# Designing a nanobody against ClpS

The target is the ATP-dependent Clp protease adapter protein ClpS, from Pseudomonadota.

Target sequence: MSNWKELTESQQGTEELTKERVEEPPRYHVVLLNDDYTPMDFVVEVLRRFFNMDSEKATEIMLTIHYKGKARCGTYSAEIAETKVDQVVRYAAENQHPLQCSMEKA

Starting nanobody, numbered sequentially rather than by an antibody scheme: QVQLQESGGGLVQPGGSLRLSCAASGSISSFYNIGWYRQPPGKQREWVATINRSDNTVYADSVKGRFAISRDNAKNTVYLQMNDLKPEDTAVYYCNANRGSSKSWGQGTQVTVSS

Predicted starting complex, target first:
Amino acid sequence: MSNWKELTESQQGTEELTKERVEEPPRYHVVLLNDDYTPMDFVVEVLRRFFNMDSEKATEIMLTIHYKGKARCGTYSAEIAETKVDQVVRYAAENQHPLQCSMEKA
Amino acid sequence: QVQLQESGGGLVQPGGSLRLSCAASGSISSFYNIGWYRQPPGKQREWVATINRSDNTVYADSVKGRFAISRDNAKNTVYLQMNDLKPEDTAVYYCNANRGSSKSWGQGTQVTVSS
Repeated sequence: MSNWKELTESQQGTEELTKERVEEPPRYHVVLLNDDYTPMDFVVEVLRRFFNMDSEKATEIMLTIHYKGKARCGTYSAEIAETKVDQVVRYAAENQHPLQCSMEKA
Repeated sequence: QVQLQESGGGLVQPGGSLRLSCAASGSISSFYNIGWYRQPPGKQREWVATINRSDNTVYADSVKGRFAISRDNAKNTVYLQMNDLKPEDTAVYYCNANRGSSKSWGQGTQVTVSS
């Protein structure tokens, strides 16, 4: 009887310790990249629509993209970050813009 | 860092066709955006076409209906099919791709359209 209890608690404890010792799942930054062809107003719209920014923040980030070449727009789990990237590039293509979006490990 | 190499440029008469290739050093399925750009003589580089991971394509107005961008993931290669070429298409053509937050550029391939 103690073997089953001890093995179960040990196995459960080991799994919990293993999960606790394992680093959190990687997070990813979603990044917009400057291309010199996508209108600034469209970039602001993307930031507001997909990254929940207000007008002031979206304008600040758009200017960072323009002058610094790129900006991080949000940090998410891998799955959410990929979804955000796909949404942005699809939306840009639908609006005939070459806007570049990617993600990088945080 | 992804390495990109363009090929397929050359001298062609107006109305002719060329297919450019952009070979990547790694899997292109991981590229979020891949594009073609060109630099005409004495002018700034300009955007031509883009393809994303979902195969959505977008073209500059000057090439719509004449150029087609595509990719072959098995060959890690992106193509630009250029039809009905005009003298104003004369330029060095570059491919560009982004993976992570970095952009990569090829060295370019010359396309010259002249009678």

Every structure and outcome here comes from computation, not from an experiment.

## 1. N33->F

In the binder's CDR1, N33 hydrogen-bonds to the backbone of target L99 and C101 and rests against Q100. What happens with phenylalanine here?

Prediction: The mutant is far less likely to bind, by the model. No reliable pose emerges, probably because the ring is bulky and cannot make those hydrogen bonds.

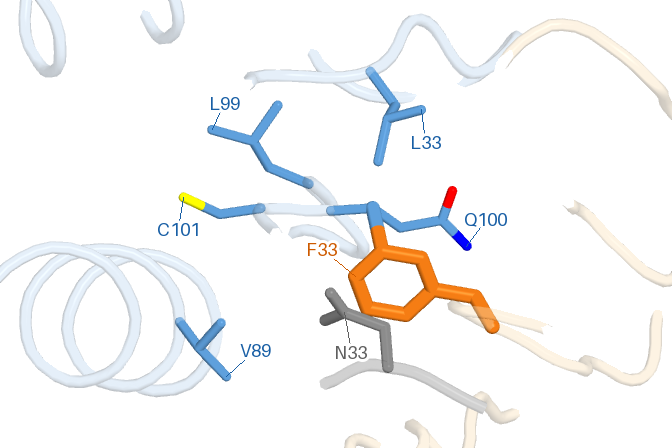
N33->F near target L99, Q100 and C101, with the old side chain gray, the new one orange and target residues blue. Throughout, dashed lines are the polar contacts of just the one model drawn; a bond that most other predictions lack is treated as absent in the text.

## 2. Y32->L

Neighboring binder residue Y32 lies against target V85, S102 and M103. Can leucine take its place?

Prediction: The modelled interface deteriorates sharply, and the binder's placement becomes uncertain. Leucine is hydrophobic but may lack the ring's reach and flat surface.

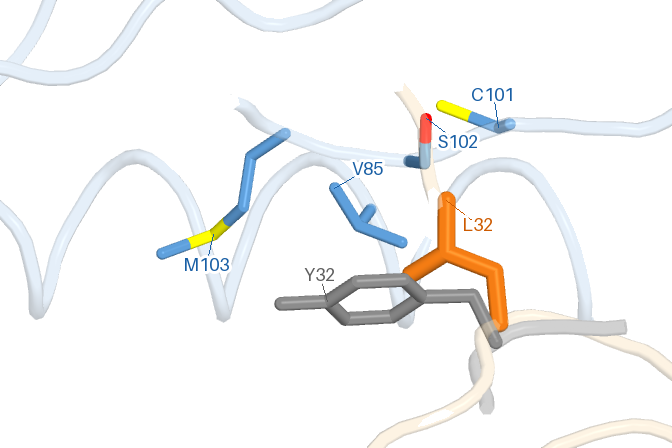
Y32->L laid onto the parent's pose, near target V85, S102 and M103.

## 3. N56->D

N56, in the binder's CDR2, touches A93 on a target helix. What does a negative charge do here?

Prediction: The mutant ranks higher and becomes the parent sequence. D56 still touches A93, while binder Y32 gains a hydrogen bond to target E82 and binder S54 meets target R90. The acid may suit the positive charge of nearby R90.

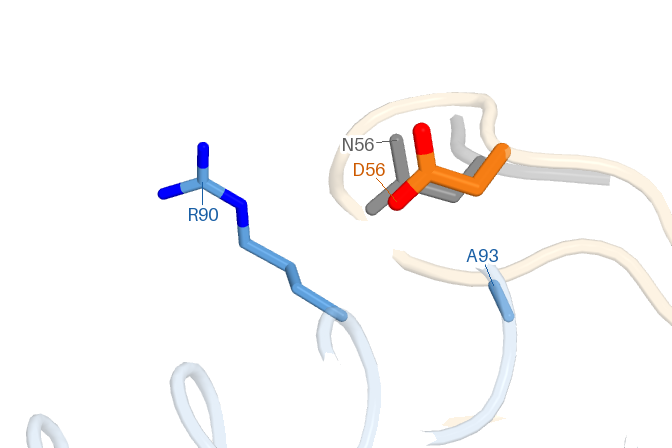
N56->D beside target R90 and A93.

## 4. N52->F

Binder N52, also in CDR2, packs against target V89 and hydrogen-bonds to its backbone. How does an aromatic ring fare?

Prediction: The calculation disfavors it. F52 touches V89 and A93, but the backbone bond goes, as do links from binder Y32 and R53 to target E82 and from binder N33 to target C101. The ring may push its neighbors out of position.

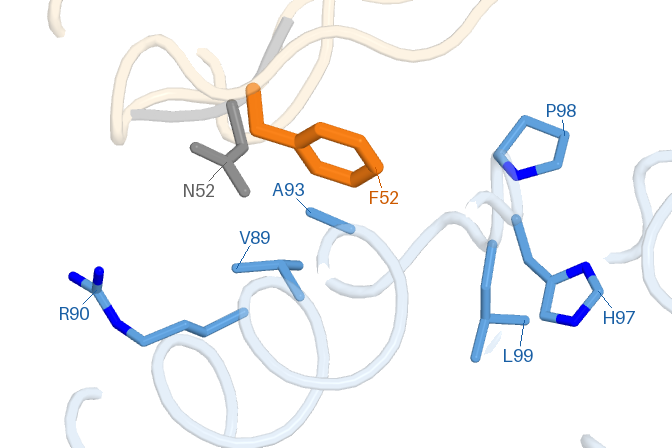
N52->F near target V89 and A93.

## 5. Y32->K

Binder Y32 now contacts target E82, V85, S102 and M103, with a hydrogen bond to E82. Could lysine serve beside this glutamate?

Prediction: The change is predicted to destabilize the complex severely, leaving no dependable pose. As with leucine, losing the aromatic ring seems costly, and a positive charge does not compensate.

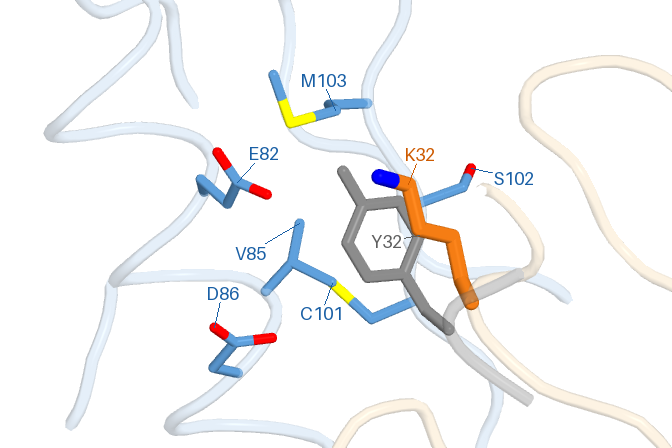
Y32->K near target E82, V85, S102 and M103.

## 6. V58->A

The binder's V58, in CDR2, sits against target A93, Q96 and H97. What follows from shortening it?

Prediction: The modelled interface improves, and A58 joins the parent sequence. Alanine touches only Q96, but the backbones of binder T57 and Y59 now hydrogen-bond to that residue. Binder N33 gains contact with target V89 and loses its bond to C101. A smaller side chain may let the binder's backbone approach more closely.

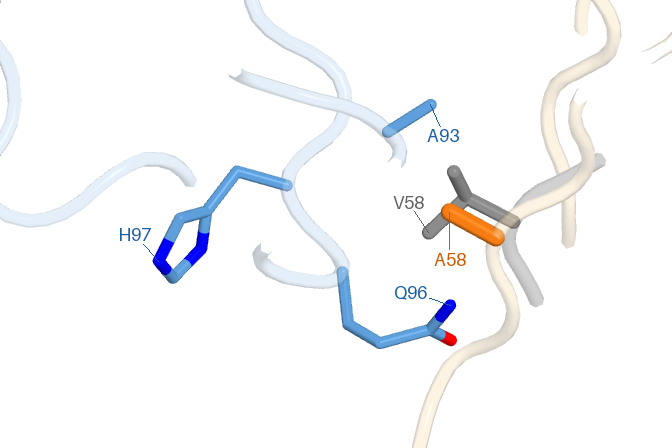
V58->A beside target A93, Q96 and H97.

## 7. N96->G

In the binder's CDR3, N96 hydrogen-bonds to target Q100. What if its side chain is removed?

Prediction: This mutant ranks lower. Glycine makes no lasting target contact, and binder N33 and N98 stop packing against Q100, although binder Y37 gains a hydrogen bond to it. N96 probably helps organize the residues around Q100.

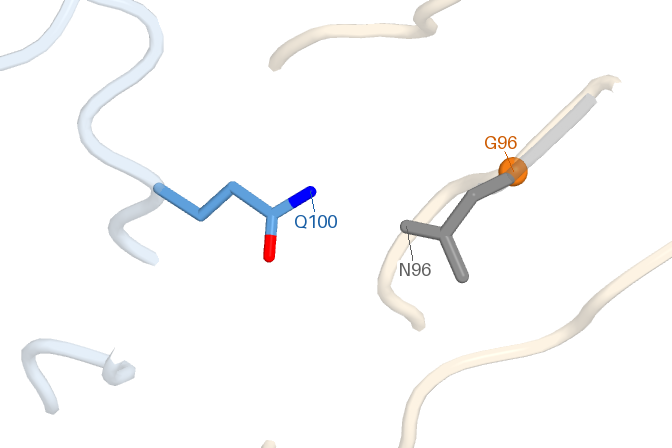
N96->G near target Q100.

## 8. N33->Y

Binder N33 now touches target V89 and Q100 and bonds to the L99 backbone. Does a ring bearing a hydroxyl suit this position?

Prediction: The calculation strongly disfavors tyrosine and finds no convincing pose. Together with phenylalanine, this suggests too little room for a ring, with or without a polar tip.

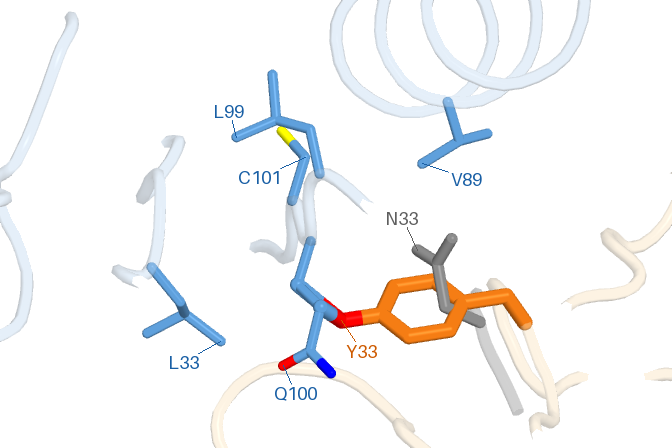
N33->Y near target V89, L99 and Q100.

## 9. R53->Y

R53, in the binder's CDR2, forms salt bridges with target E82 and D86. Can tyrosine stand in?

Prediction: Binding becomes much less likely, by the model. Y53 lies against target V85, D86 and V89, but the salt bridges vanish and binder Y32 loses E82. Packing apparently cannot replace charge pairing on this acidic stretch of helix.

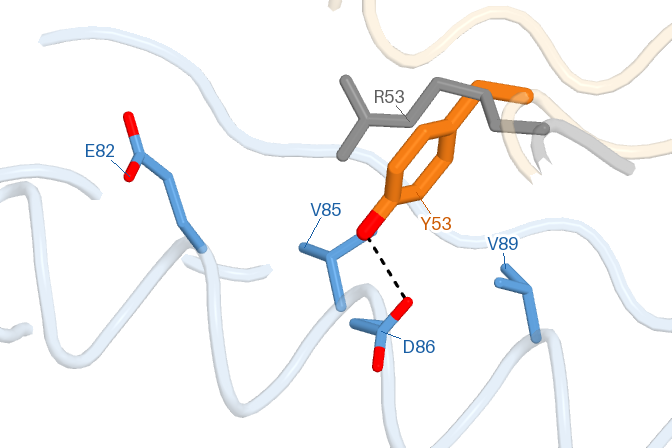
R53->Y beside target E82, V85, D86 and V89.

## 10. D56->L

In the current parent sequence, binder D56 forms a salt bridge with target R90 and touches A93. What does a hydrophobic side chain of similar size do?

Prediction: The mutant ranks far lower. Leucine rests on R90 without pairing with its charge. Binder N33 regains its bond to target C101 but loses V89, and binder Y32 loses target E82. With aspartate ahead of both asparagine and leucine, charge looks like the useful property.

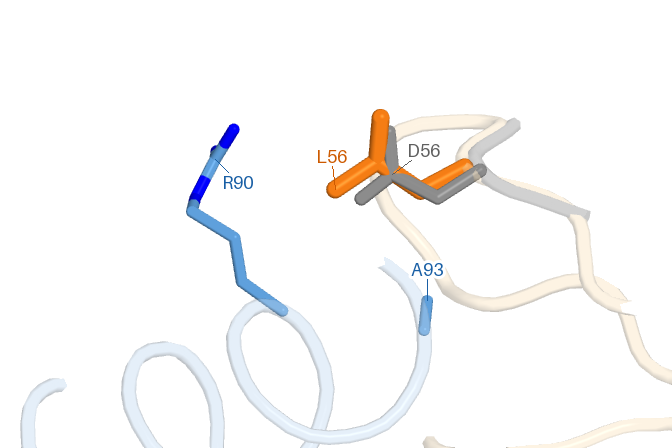
D56->L beside target R90 and A93.

## 11. S101->R

Binder S101, in CDR3, hydrogen-bonds to K70 and E104 on the target's strands. How does arginine fare beside these opposite charges?

Prediction: A large destabilization of the complex is expected. R101 ends up near the positive K70, binder N33 and N96 lose contacts with target Q100, and binder N98 loses target L33. Repulsion and bulk may both disturb the loop.

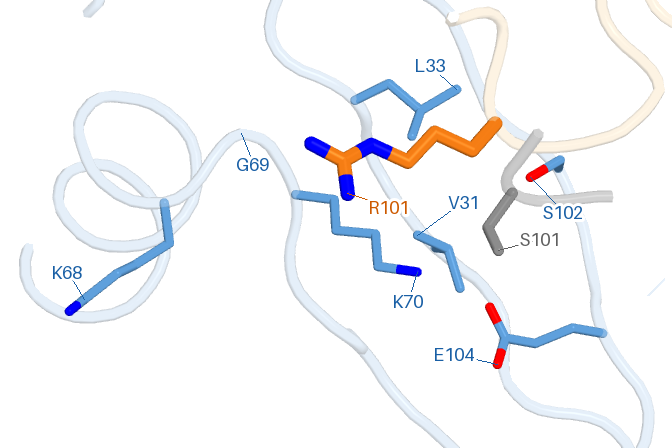
S101->R near target K70 and E104.

## 12. S101->D

The same binder serine, bonded to target K70 and E104, now becomes an acid. What does a negative charge bring?

Prediction: The modelled interface deteriorates. D101 holds no stable target contact, binder N98 loses target L33, and binder N33 loses target V89. With a lysine and a glutamate nearby, either charge may meet repulsion that neutral serine avoids.

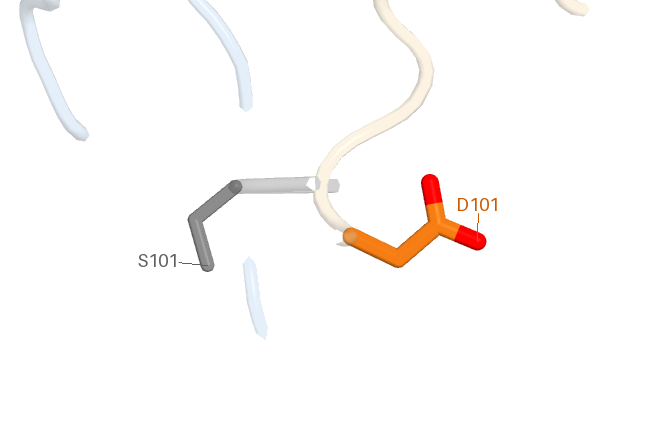
S101->D, with the old binder laid onto the new pose and no target residue close enough to draw.

## 13. N52->T

Binder N52 still touches target V89 and bonds to its backbone. What about a short, branched threonine?

Prediction: The change is favored by the calculation and enters the parent sequence. T52 keeps the V89 packing without the hydrogen bond. Binder Y32 gains target D86 and V89, and framework W47 gains target Q96, while binder N33 loses target Q100 and binder T57 its bond to Q96. Given the phenylalanine result, compactness may matter more than the backbone bond.

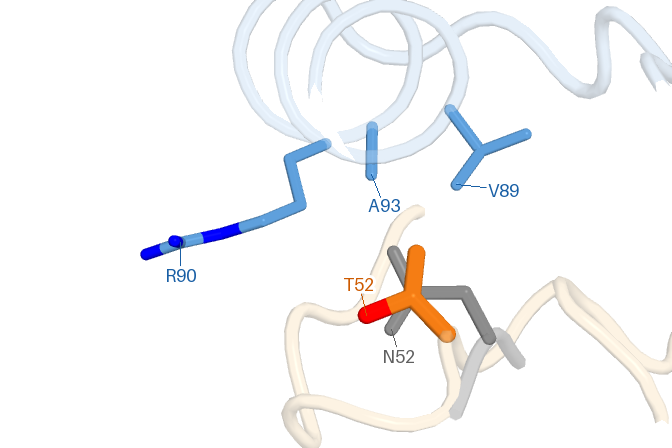
N52->T near target V89, R90 and A93.

## 14. R99->T

R99, in the binder's CDR3, only grazes target S102. What happens when it becomes threonine?

Prediction: The mutant is less likely to bind, by the model. T99 has no persistent target contact, and packing is lost between binder Y32 and target V89, binder W47 and target Q96, and binder S101 and target K70. Arginine's faint contact does not explain this result.

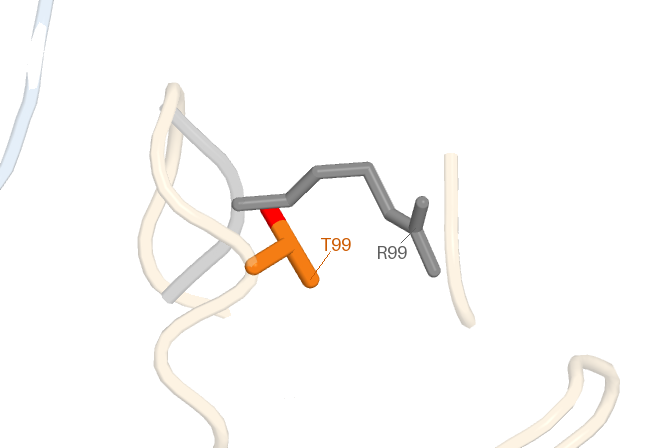
R99->T, with the old binder laid onto the new pose and no target residue within drawing range.

## 15. R99->K

Binder R99, at the edge of target S102, is next exchanged for another base. Does the difference matter?

Prediction: The mutant ranks about level, so the parent sequence keeps arginine. Lysine brushes S102 in the same way. Length or positive charge, both missing from threonine, may help indirectly.

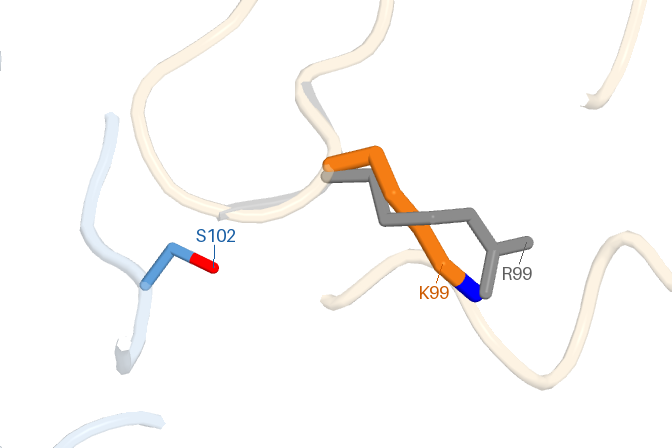
R99->K near target S102.

## 16. N33->I

Binder N33 touches target V89 and retains its bond to the L99 backbone. Can a hydrophobic side chain without a ring do the job?

Prediction: The mutant ranks lower. I33 packs against V89 and Q100 but cannot bond to L99. Binder Y37 and T50 gain contacts, while Y32 and W47 lose some. Isoleucine seems to fit more easily than the rings, yet a small amide is apparently preferred.

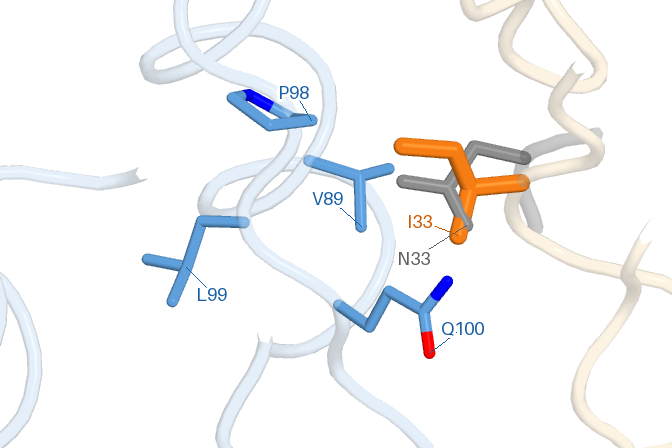
N33->I near target V89, L99 and Q100.

## 17. S101->W

Binder S101 now packs against and hydrogen-bonds to target K70. How does a large, uncharged side chain compare?

Prediction: Tryptophan is predicted to destabilize the complex. It touches target L33 and K70, but the K70 hydrogen bond disappears, along with those from binder N96 to target Q100 and binder G100 to target S102. Binder K103 also loses target L33. The ring probably crowds CDR3.

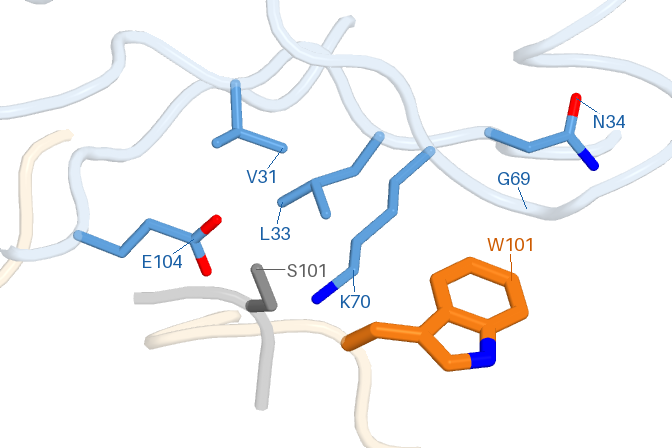
S101->W near target L33, K70 and E104.

## 18. N96->H

Binder N96 remains hydrogen-bonded to target Q100. Can histidine, also polar, fill that role?

Prediction: It is disfavored by the calculation. H96 scarcely reaches Q100, and binder K103 loses its bonds to target Q100 and the N34 backbone. As glycine also ranked lower, asparagine's particular size and bonding geometry appear to matter.

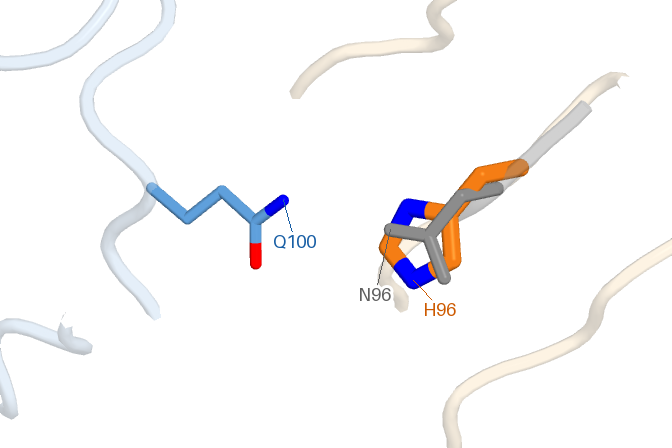
N96->H near target Q100.

## 19. A58->P

Binder A58 rests against target A93 and Q96. What does proline do here?

Prediction: The modelled interface deteriorates greatly. P58 keeps both contacts, and binder N33 and D56 gain packing, but binder Y32 loses target D86 and V89 and binder W47 loses target Q96. Proline's constrained backbone, which lacks an amide hydrogen, may distort this segment.

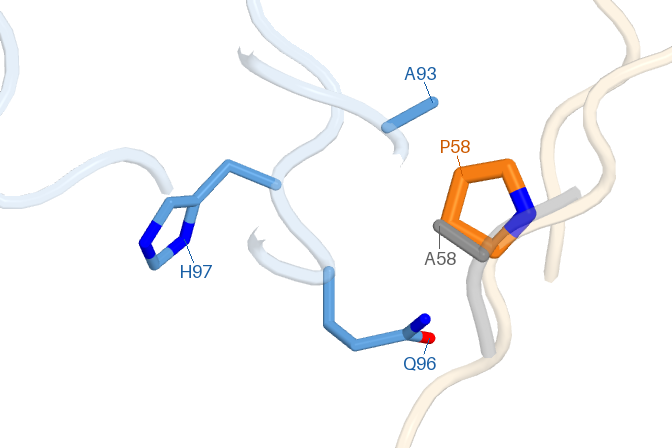
A58->P beside target A93, Q96 and H97.

## The final design

The best design carries N52->T/N56->D/V58->A, all in CDR2. It ranks far higher than the starting nanobody, and its interface is predicted with confidence.

Final sequence: QVQLQESGGGLVQPGGSLRLSCAASGSISSFYNIGWYRQPPGKQREWVATITRSDDTAYADSVKGRFAISRDNAKNTVYLQMNDLKPEDTAVYYCNANRGSSKSWGQGTQVTVSS

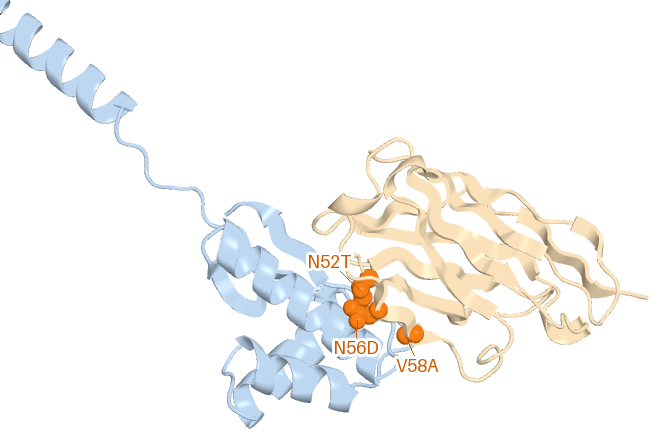
The final complex, with the target pale blue, the binder pale orange and the changed side chains as orange spheres.

## What ClpS wants from a binder

Along the target helix, the predictions favor complementary charges: binder R53 for target E82 and D86, and binder D56 for target R90. They also favor the aromatic binder Y32 against target V85, D86, V89 and S102. Side chains nearby do best when compact, with threonine at binder position 52 against target V89 and alanine at 58 against target A93 and Q96.

Toward the target's loop and strands, the model prefers small polar side chains: binder N33 for the target L99 backbone, binder N96 for target Q100, and binder S101 for target K70. Binder position 99 accepts arginine or lysine despite little direct contact. Binder Y37, R45, W47, N98, G100 and K103 also contact the target, but their preferences are untested.

The predictions argue against rings at binder positions 33 and 52, losing the ring at 32, removing the charge at 53 or 56, proline at 58, and bulk or charge at 101. Added hydrophobic contact repeatedly ranks lower when it costs the surrounding hydrogen bonds and salt bridges.